# Shaping a minibinder against the methyltransferase RlmH

Ribosomal RNA large subunit methyltransferase H, or RlmH, is a bacterial enzyme that methylates ribosomal RNA. The site considered here is a surface of helices and neighbouring loops, with a mix of aromatic, aliphatic and polar side chains. A 92-residue minibinder meets it with helix 1, helix 2 and the loop between them.

Target sequence: MKTKLLMIGKTRESFIETGYGLYKNRINHYLPFEDQTISGLKKNKSLSPSEIKTLEGELILKSLKNQDTVILLDEKGKSYNSTEFAGFIQNKMNLGTRQLIFVIGGAYGFSPNVYQRADHQLSLSKMTFSHQIIRLIFMEQFYRAMTILRSEPYHNR

Starting binder: NDDDDDGDDEEEERRAALRELRHMRMFLRYLVSQANDPEQGLSPALRRELREPIVQLARLIRDHLQEHGLYLGTPEDREDEEIERYYERQLQ

In silico complex, binder last:
């Protein structure tokens, strides 16, 4: 199974970039993992939040294939603890999922068309985080899920 | 957004340093909460995995406060130090 994190806009903070790179290297020891950053729209005073969401949504959808299993990282999504998230990943591997794509939206969230395309919506924390720190939270959670799946005594119950 | 404030480099640097500090603290508190949440079901090996980034991030916050002259001895500053000391002892 291939895995991908799709993001809107570049990472802006040094400690996030450093921590992100560390977890990315660790995750690649378990599963093929790549990231993709869609260039954010220039902030334009003539564009409403709704118009920005629609345009970002079009860019997201253009990056997706029909065969992709698409997961939105959304604070209104289903809440998972570490064991439940590990189980979710294992289930997708057992189903023969070819590519699993996680999506972090822009500051205004996702368009209705992105929600309609998505297969799942997950919340990895009950705390509200910025879209910058969510990148690092996701990478830590995903790495932790991979280590849980390799912990033989815990998973063999 | 045209409030990209590059008119005062010192003020812009201070705002960036404070924003980064806030994000570092959010991630530190997140990691500590995960390490102490019994519903996560972490094995001893996985709990050790979380302690290392907790210590490294607490050290990074301490260095960031020193580099930017932001240490004021607030309850938040002292909490960062206590987290560092507590988890350093657990790694020994």
């Amino acid at each position: 199974m291939k895995t991908k994190l799709l993001m809107i806009g570049k990472t802006r903070e040094s400690f996030i970039e450093t921590g992100y790179g560390l977890y990315k290297n660790r995750i690649n020891h378990y599963l093929p993992f790549e990231d993709q950053t869609i260039s954010g729209l220039k902030k334009n005073k003539s564009l409403s939040p709704s118009e920005i969401k629609t345009l970002e949504g079009e860019l997201i959808l253009k990056s997706l294939k029909n065969q992709d299993t698409v997961i939105l990282l959304d604070e209104k999504g289903k809440s998972y603890n570490s064991t439940e998230f590990a189980g979710f990943i294992q289930n997708k591997m057992n189903l023969g999922t070819r590519q699993l794509i996680f999506v972090i939206g822009g500051a205004y969230g996702f368009s209705p068309n992105v929600y309609q395309r998505a297969d799942h919506q997950l919340s990895l924390s009950k705390m509200t985080f910025s879209h910058q720190i969510i990148r690092l939270i996701f990478m830590e959670q995903f790495y932790r899920a991979m280590t849980i799946l390799r912990s033989e005594p815990y998973h063999n119950r | 957004n045209d409030d990209d404030d590059d008119g005062d480099d010192e003020e812009e640097e201070r705002r960036a340093a404070l924003r980064e500090l806030r994000h570092m603290r959010m991630f530190l508190r997140y990691l500590v909460s995960q390490a102490n949440d019994p519903e996560q079901g972490l094995s001893p090996a996985l709990r050790r995995e979380l302690r290392e980034p907790i210590v490294q991030l607490a050290r990074l916050i301490r260095d960031h406060l020193q580099e930017h002259g932001l240490y004021l001895g607030t309850p938040e500053d002292r909490e960062d130090e206590e987290i560092e000391r507590y988890y350093e002892r657990q790694l020994q």

All structures and binding outcomes here are computed, and none has been tested by experiment. Each candidate makes one change to the reference, the best design so far, and is compared with it. The starting binder is the first reference.

## The connecting loop and the start of helix 2

What does p.Gln40Phe do in the binder's loop?

Result: Predicted affinity is lower. Gln40 rests against target Asn81 and hydrogen bonds to Ser82, including its backbone. Phenylalanine has no polar group to continue those bonds and only grazes target Ser82 and Thr83. The binder shifts, its Tyr30 gains packing against target Glu140, and its Glu39 loses a backbone hydrogen bond to target Asn81.

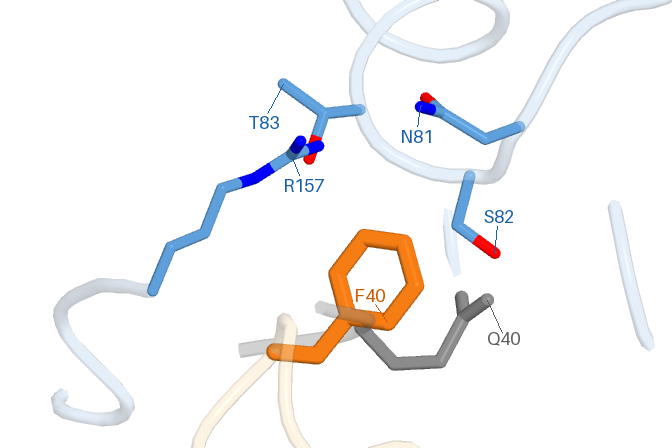
The p.Gln40Phe change near target Asn81, Ser82 and Thr83, with the old side chain gray, the new one orange and target residues blue. In every panel, a dashed line is a polar contact in that particular model; the description keeps to bonds found in a majority of the models.

How does p.Leu46Phe fare in helix 2?

Result: Computed binding goes down. Leu46 packs against target Ile148, whereas the phenylalanine lies against target Leu22, Tyr23 and Arg26 in a different binding pose. The larger, rigid ring may be hard to accommodate in the original arrangement.

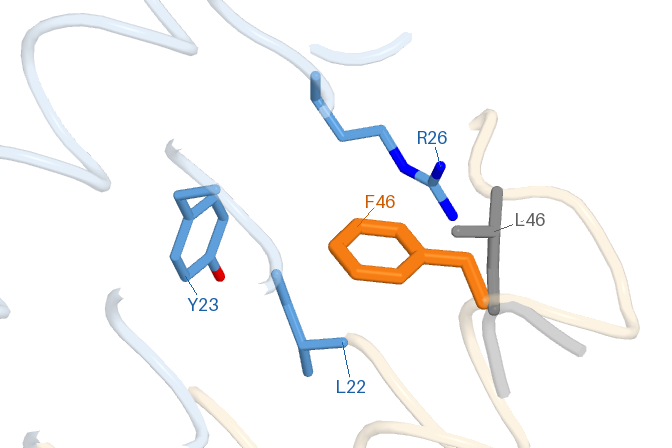
The p.Leu46Phe change with target Leu22, Tyr23 and Arg26, the old binder laid onto the new pose.

## Where the two helices face the target

What happens with p.Tyr30Gln in helix 1?

Result: Predicted binding is sharply reduced. Tyr30 packs against target Phe129 and Ile137 and hydrogen bonds to Glu140 and Gln141. With glutamine, no reliable binding arrangement emerges. It can form hydrogen bonds, but probably cannot reproduce tyrosine's combination of a broad ring and a polar tip.

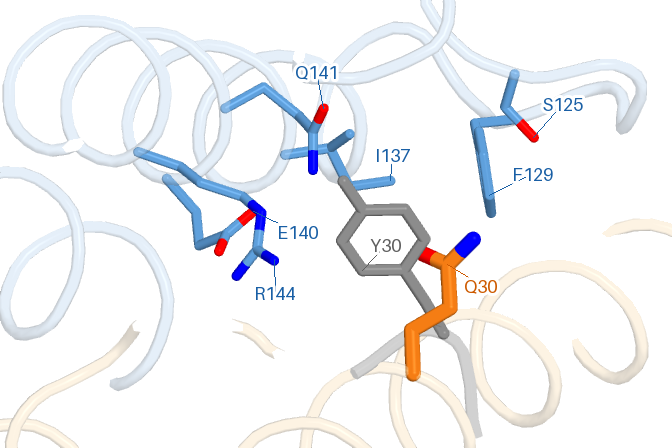
The p.Tyr30Gln change among target Phe129, Ile137, Glu140 and Gln141.

What is the effect of p.Glu49Arg in helix 2?

Result: Predicted affinity is much lower. Glu49 hydrogen bonds to target Tyr143, and the arginine candidate cannot be placed on the target with confidence. A carboxylate readily accepts a hydrogen bond from tyrosine, while arginine is a positively charged donor, so losing the acceptor may be the cause.

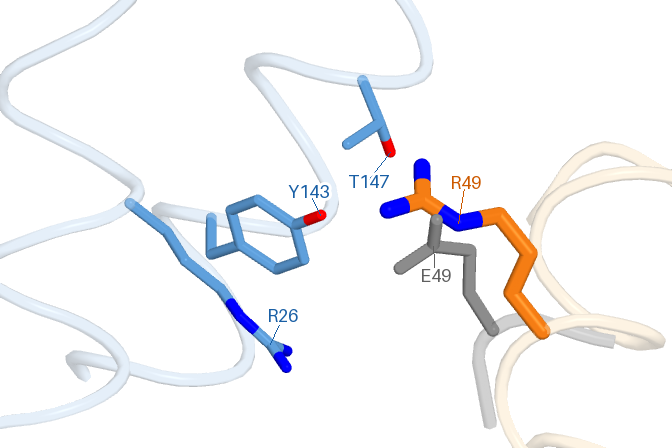
The p.Glu49Arg change near target Arg26, Tyr143 and Thr147, laid onto the reference pose.

Back in helix 1, what does p.Tyr30Phe do?

Result: Computed binding goes down steeply, leaving the pose uncertain. Phenylalanine keeps the ring that could pack against target Phe129 and Ile137, but lacks the hydroxyl for bonding to Glu140 and Gln141. Taken with the glutamine candidate, this suggests that the position needs both ring and hydroxyl.

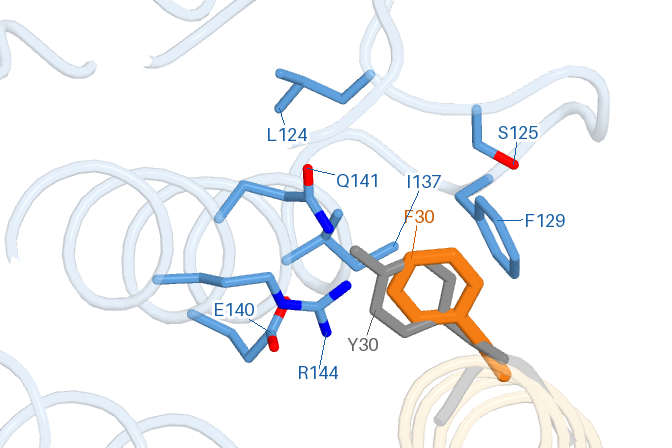
The p.Tyr30Phe change with target Phe129, Ile137, Glu140 and Gln141.

How does the design respond to p.Glu20Lys, earlier in helix 1?

Result: Predicted binding is greatly reduced. Glu20 lies against target Phe15 and hydrogen bonds to its backbone. The lysine candidate has no dependable pose. Lysine cannot accept a bond from a backbone NH, so a well-placed acceptor may be what is missing.

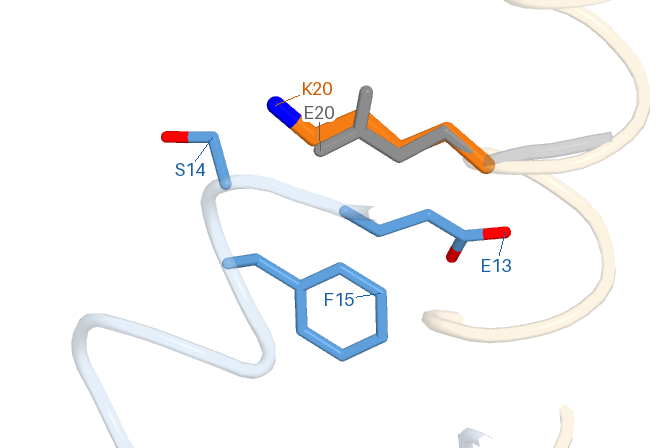
The p.Glu20Lys change near target Glu13, Ser14 and Phe15, laid onto the reference pose.

What comes of p.Phe27Ile in the middle of helix 1?

Result: Predicted affinity is lower. Phe27 spreads across target Ile133, Leu136, Ile137 and Glu140. Isoleucine contacts Phe129 and Ile133 instead, with the binder docked differently. Both side chains are hydrophobic, so the ring's size and flat shape probably matter on this largely greasy patch.

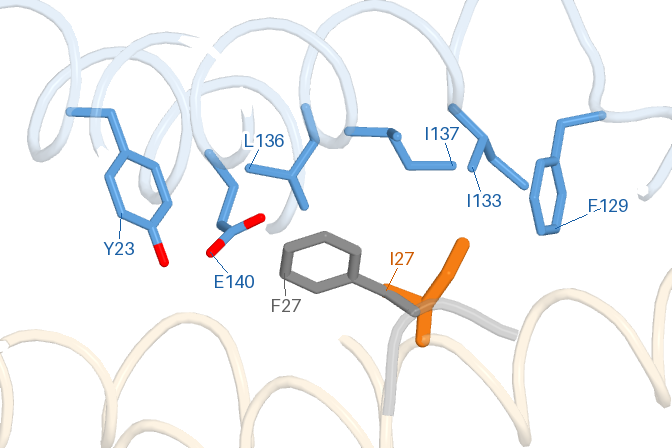
The p.Phe27Ile change with target Phe129, Ile133, Leu136, Ile137 and Glu140.

What about p.Glu49Met in helix 2?

Result: Computed binding goes down by a wide margin, and no convincing complex is predicted. Methionine is about as long as glutamate but is a poor hydrogen bond partner for target Tyr143. Since a neutral replacement also does badly, arginine's positive charge is unlikely to be the whole explanation for the earlier drop.

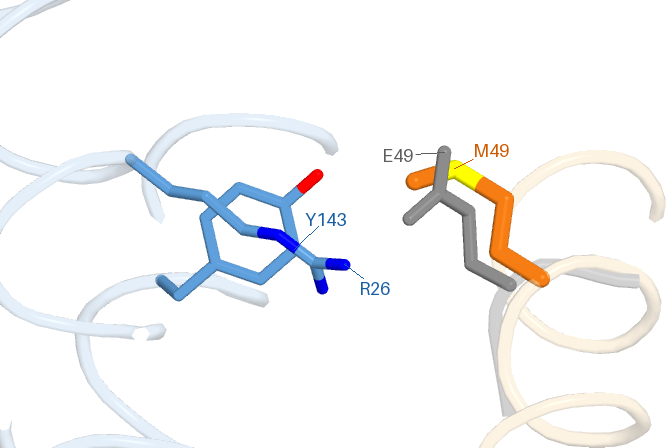
The p.Glu49Met change near target Arg26 and Tyr143, laid onto the reference pose.

How does p.Gln34Lys play out near the end of helix 1?

Result: Predicted binding is reduced. Gln34 packs against target Arg144 and hydrogen bonds to it. Lysine ends up beside target Phe15 in another pose altogether. Replacing a neutral amide with a positive charge plausibly makes the spot next to the arginine unfavorable.

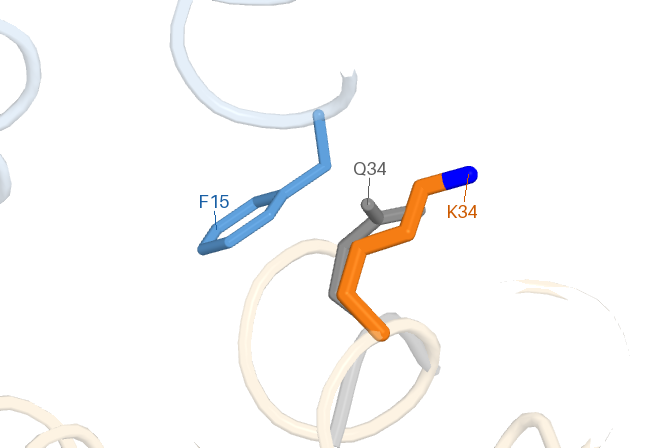
The p.Gln34Lys change with target Phe15, the old binder laid onto the new pose.

## Along helix 2

What does p.Leu46Gln bring to the start of this helix?

Result: Predicted affinity is higher, and this candidate becomes the reference. Glutamine packs against target Ile148, as leucine does. Elsewhere, binder Gln40 gains a backbone-to-backbone hydrogen bond with target Thr83, and binder Leu60 comes to rest on target Phe15. A flexible, polar side chain may let the binder settle better, although the local contact alone does not explain the gain.

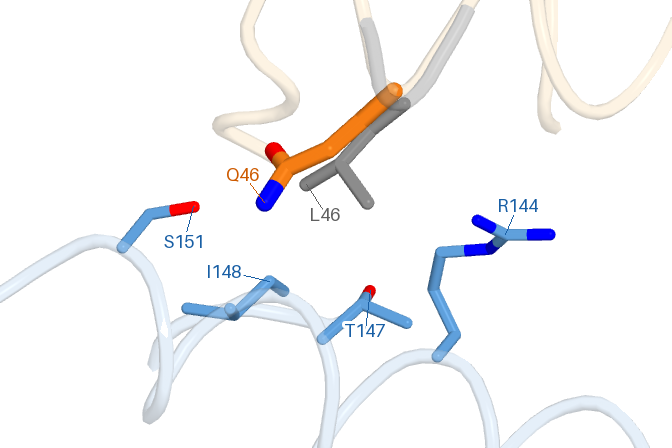
The p.Leu46Gln change with target Arg144, Thr147, Ile148 and Ser151.

Further along the helix, how does p.Pro53Asp compare?

Result: Predicted binding is essentially unchanged, so the reference keeps its proline. Pro53 only brushes target Tyr23, while aspartate hydrogen bonds to it and forms a salt bridge with target Arg26. Binder Phe27 also gains packing on that tyrosine, and binder Gln46 bonds to the backbone of target Thr147. The added contacts bring no clear benefit, perhaps because polar groups must give up bonds to water to make them.

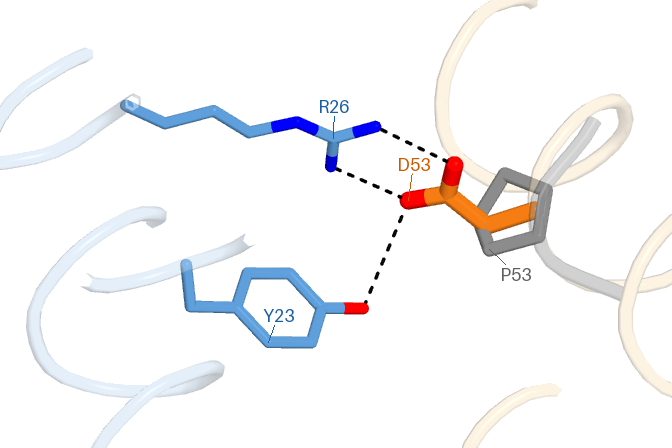
The p.Pro53Asp change with target Tyr23 and Arg26.

## Helix 1 and the connecting loop

What follows from p.Glu20Asp in helix 1?

Result: Predicted affinity is far lower. In the current reference, Glu20 packs against target Glu13 and Phe15, despite sharing a negative charge with Glu13. Aspartate keeps that charge on a shorter side chain, and the binder's placement becomes unreliable. With lysine also disfavored, the position appears to need glutamate's reach as well as its carboxylate.

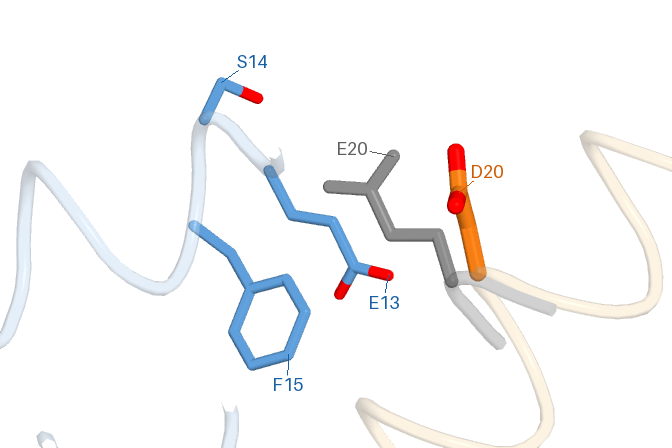
The p.Glu20Asp change near target Glu13, Ser14 and Phe15.

In the loop, what is the outcome of p.Gln40Asn?

Result: Computed binding goes down. Gln40 now packs against target Asn81 and Ser82, hydrogen bonds to Ser82, and uses its own backbone to bond with Thr83. Asparagine makes only a backbone-to-backbone bond with Ser82. It carries the same amide, but one carbon less probably leaves that group short of its partners.

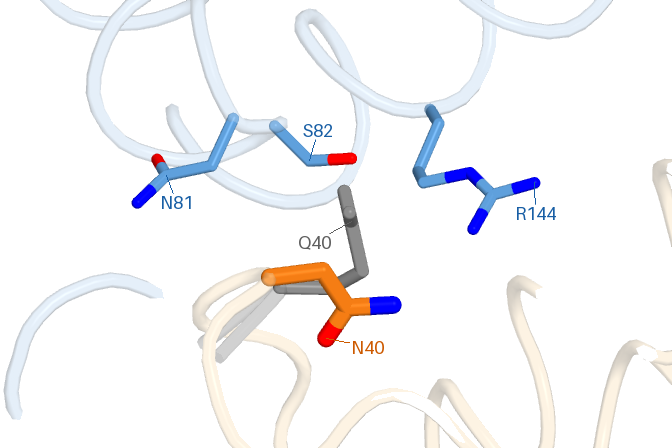
The p.Gln40Asn change with target Asn81, Ser82 and Arg144.

How does p.His23Phe affect helix 1?

Result: There is a large drop in predicted affinity. His23 packs against target Glu13 and Phe15 and hydrogen bonds to Glu13. The phenylalanine candidate finds no trustworthy pose. It offers a ring without histidine's nitrogens, which suggests that the polar contact matters here, though the extra bulk could also contribute.

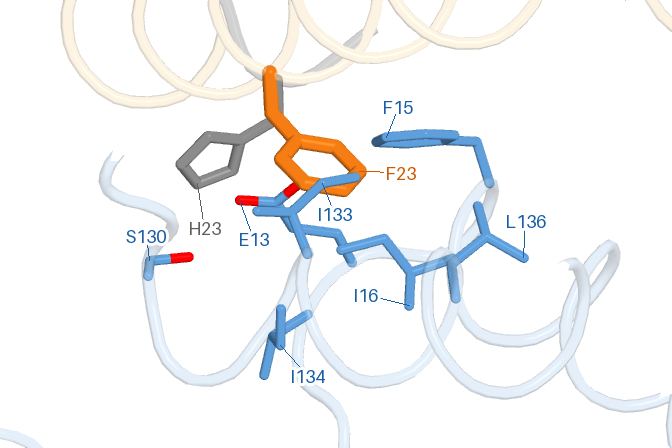
The p.His23Phe change near target Glu13, Phe15, Ser130 and Ile133, laid onto the reference pose.

What happens to the loop with p.Gln40Ile?

Result: Predicted binding is reduced. Isoleucine retains a bond from its backbone to target Thr83, but loses glutamine's contacts with Asn81 and Ser82. Binder Glu39 also loses its bond to target Asn81, while binder Gln46 gains one to target Thr147. As with phenylalanine, a nonpolar side chain seems ill suited to this polar patch.

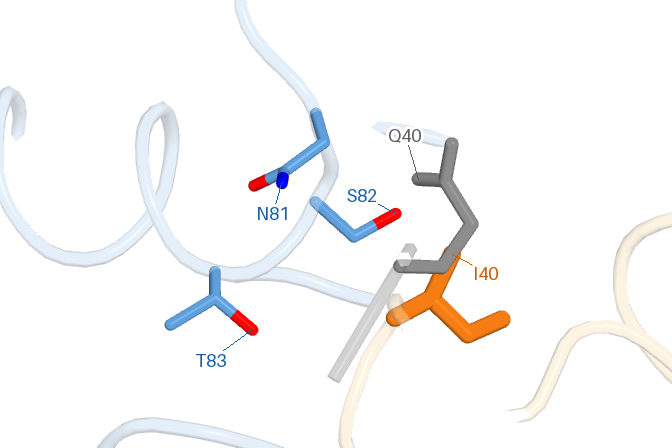
The p.Gln40Ile change with target Asn81, Ser82 and Thr83.

## Helix 2 and the connecting loop

What does p.Leu57Thr do in helix 2?

Result: Predicted binding is improved, and the change joins p.Leu46Gln in the reference. Leu57 makes only glancing contact with target Phe15, whereas threonine packs against it. The smaller side chain may let the helix approach the ring more closely. The gain comes even though binder Gln46 no longer packs against target Ile148.

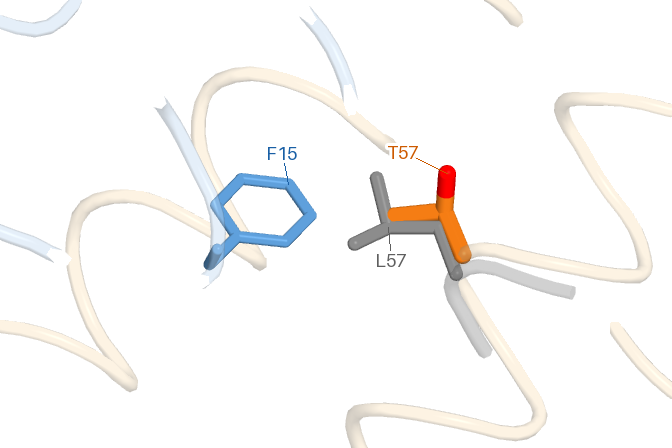
The p.Leu57Thr change with target Phe15.

How does p.Gln40Glu fare in the loop?

Result: Computed binding stays about the same, and the reference keeps glutamine. In this reference, Gln40 packs against target Asn81 and hydrogen bonds to Ser82, including its backbone. Glutamate does likewise. The two share a length and an oxygen-bearing tip, a combination that phenylalanine, asparagine and isoleucine lack, so reach and hydrogen bonding seem to count for more than charge.

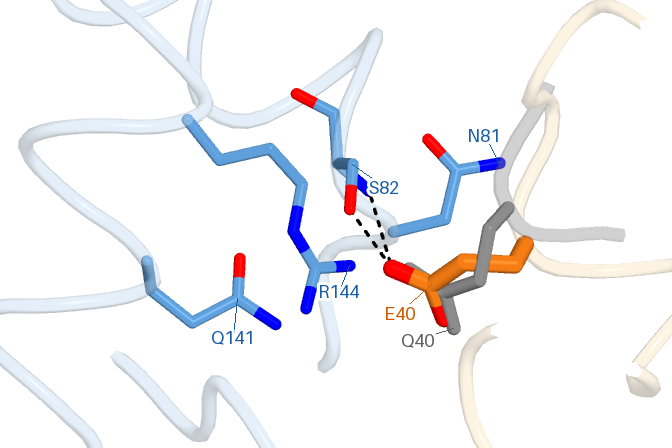
The p.Gln40Glu change with target Asn81, Ser82, Gln141 and Arg144.

## The interface as a whole

The best design carries p.Leu46Gln and p.Leu57Thr. Its predicted affinity is much higher than that of the starting binder, and its interface is modelled with confidence.

Final binder: NDDDDDGDDEEEERRAALRELRHMRMFLRYLVSQANDPEQGLSPAQRRELREPIVQTARLIRDHLQEHGLYLGTPEDREDEEIERYYERQLQ

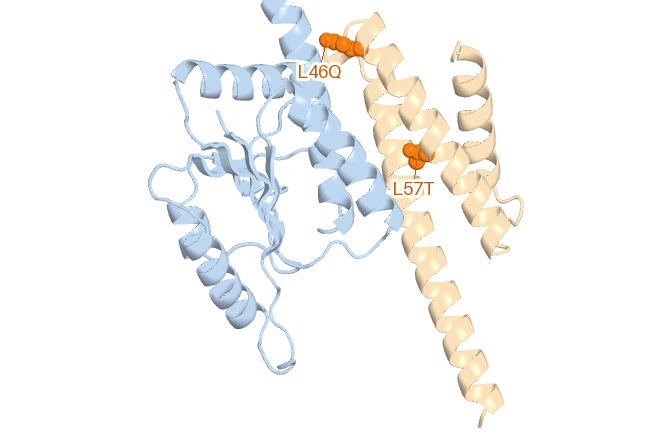
The final complex, with the target pale blue, the binder pale orange and the side chains that differ from the start as orange spheres.

The predictions favor keeping the binder's helix 1 contacts intact. Phe27 supplies a broad ring for target Phe15, Leu136, Ile137 and Glu140. Tyr30 needs its ring for target Phe129 and Ile137, and its hydroxyl for Glu140 and Gln141. Glu20 provides a long acidic side chain that reaches the backbone of target Phe15, and His23 a polar ring that bonds to target Glu13 and Ser130.

In the binder's loop, the predictions favor glutamine or glutamate at position 40, facing target Asn81 and Ser82. In helix 2, they favor flexible, polar glutamine at 46 and compact threonine at 57, which joins Met24 and Leu60 around target Phe15. Binder Gln34 and Glu49 also look worth keeping, although they were varied only in the starting design and their hydrogen bonds are not seen in the final model.

The changes to avoid in the binder are shorter side chains at 20 or 40, loss of the ring at 27 or 30, nonpolar replacements at 23, 30, 40 or 49, a bulky ring at 46, and positive charges at 20, 34 or 49. On this surface, predicted binding seems to depend more on each side chain's reach and chemistry than on simply adding contacts.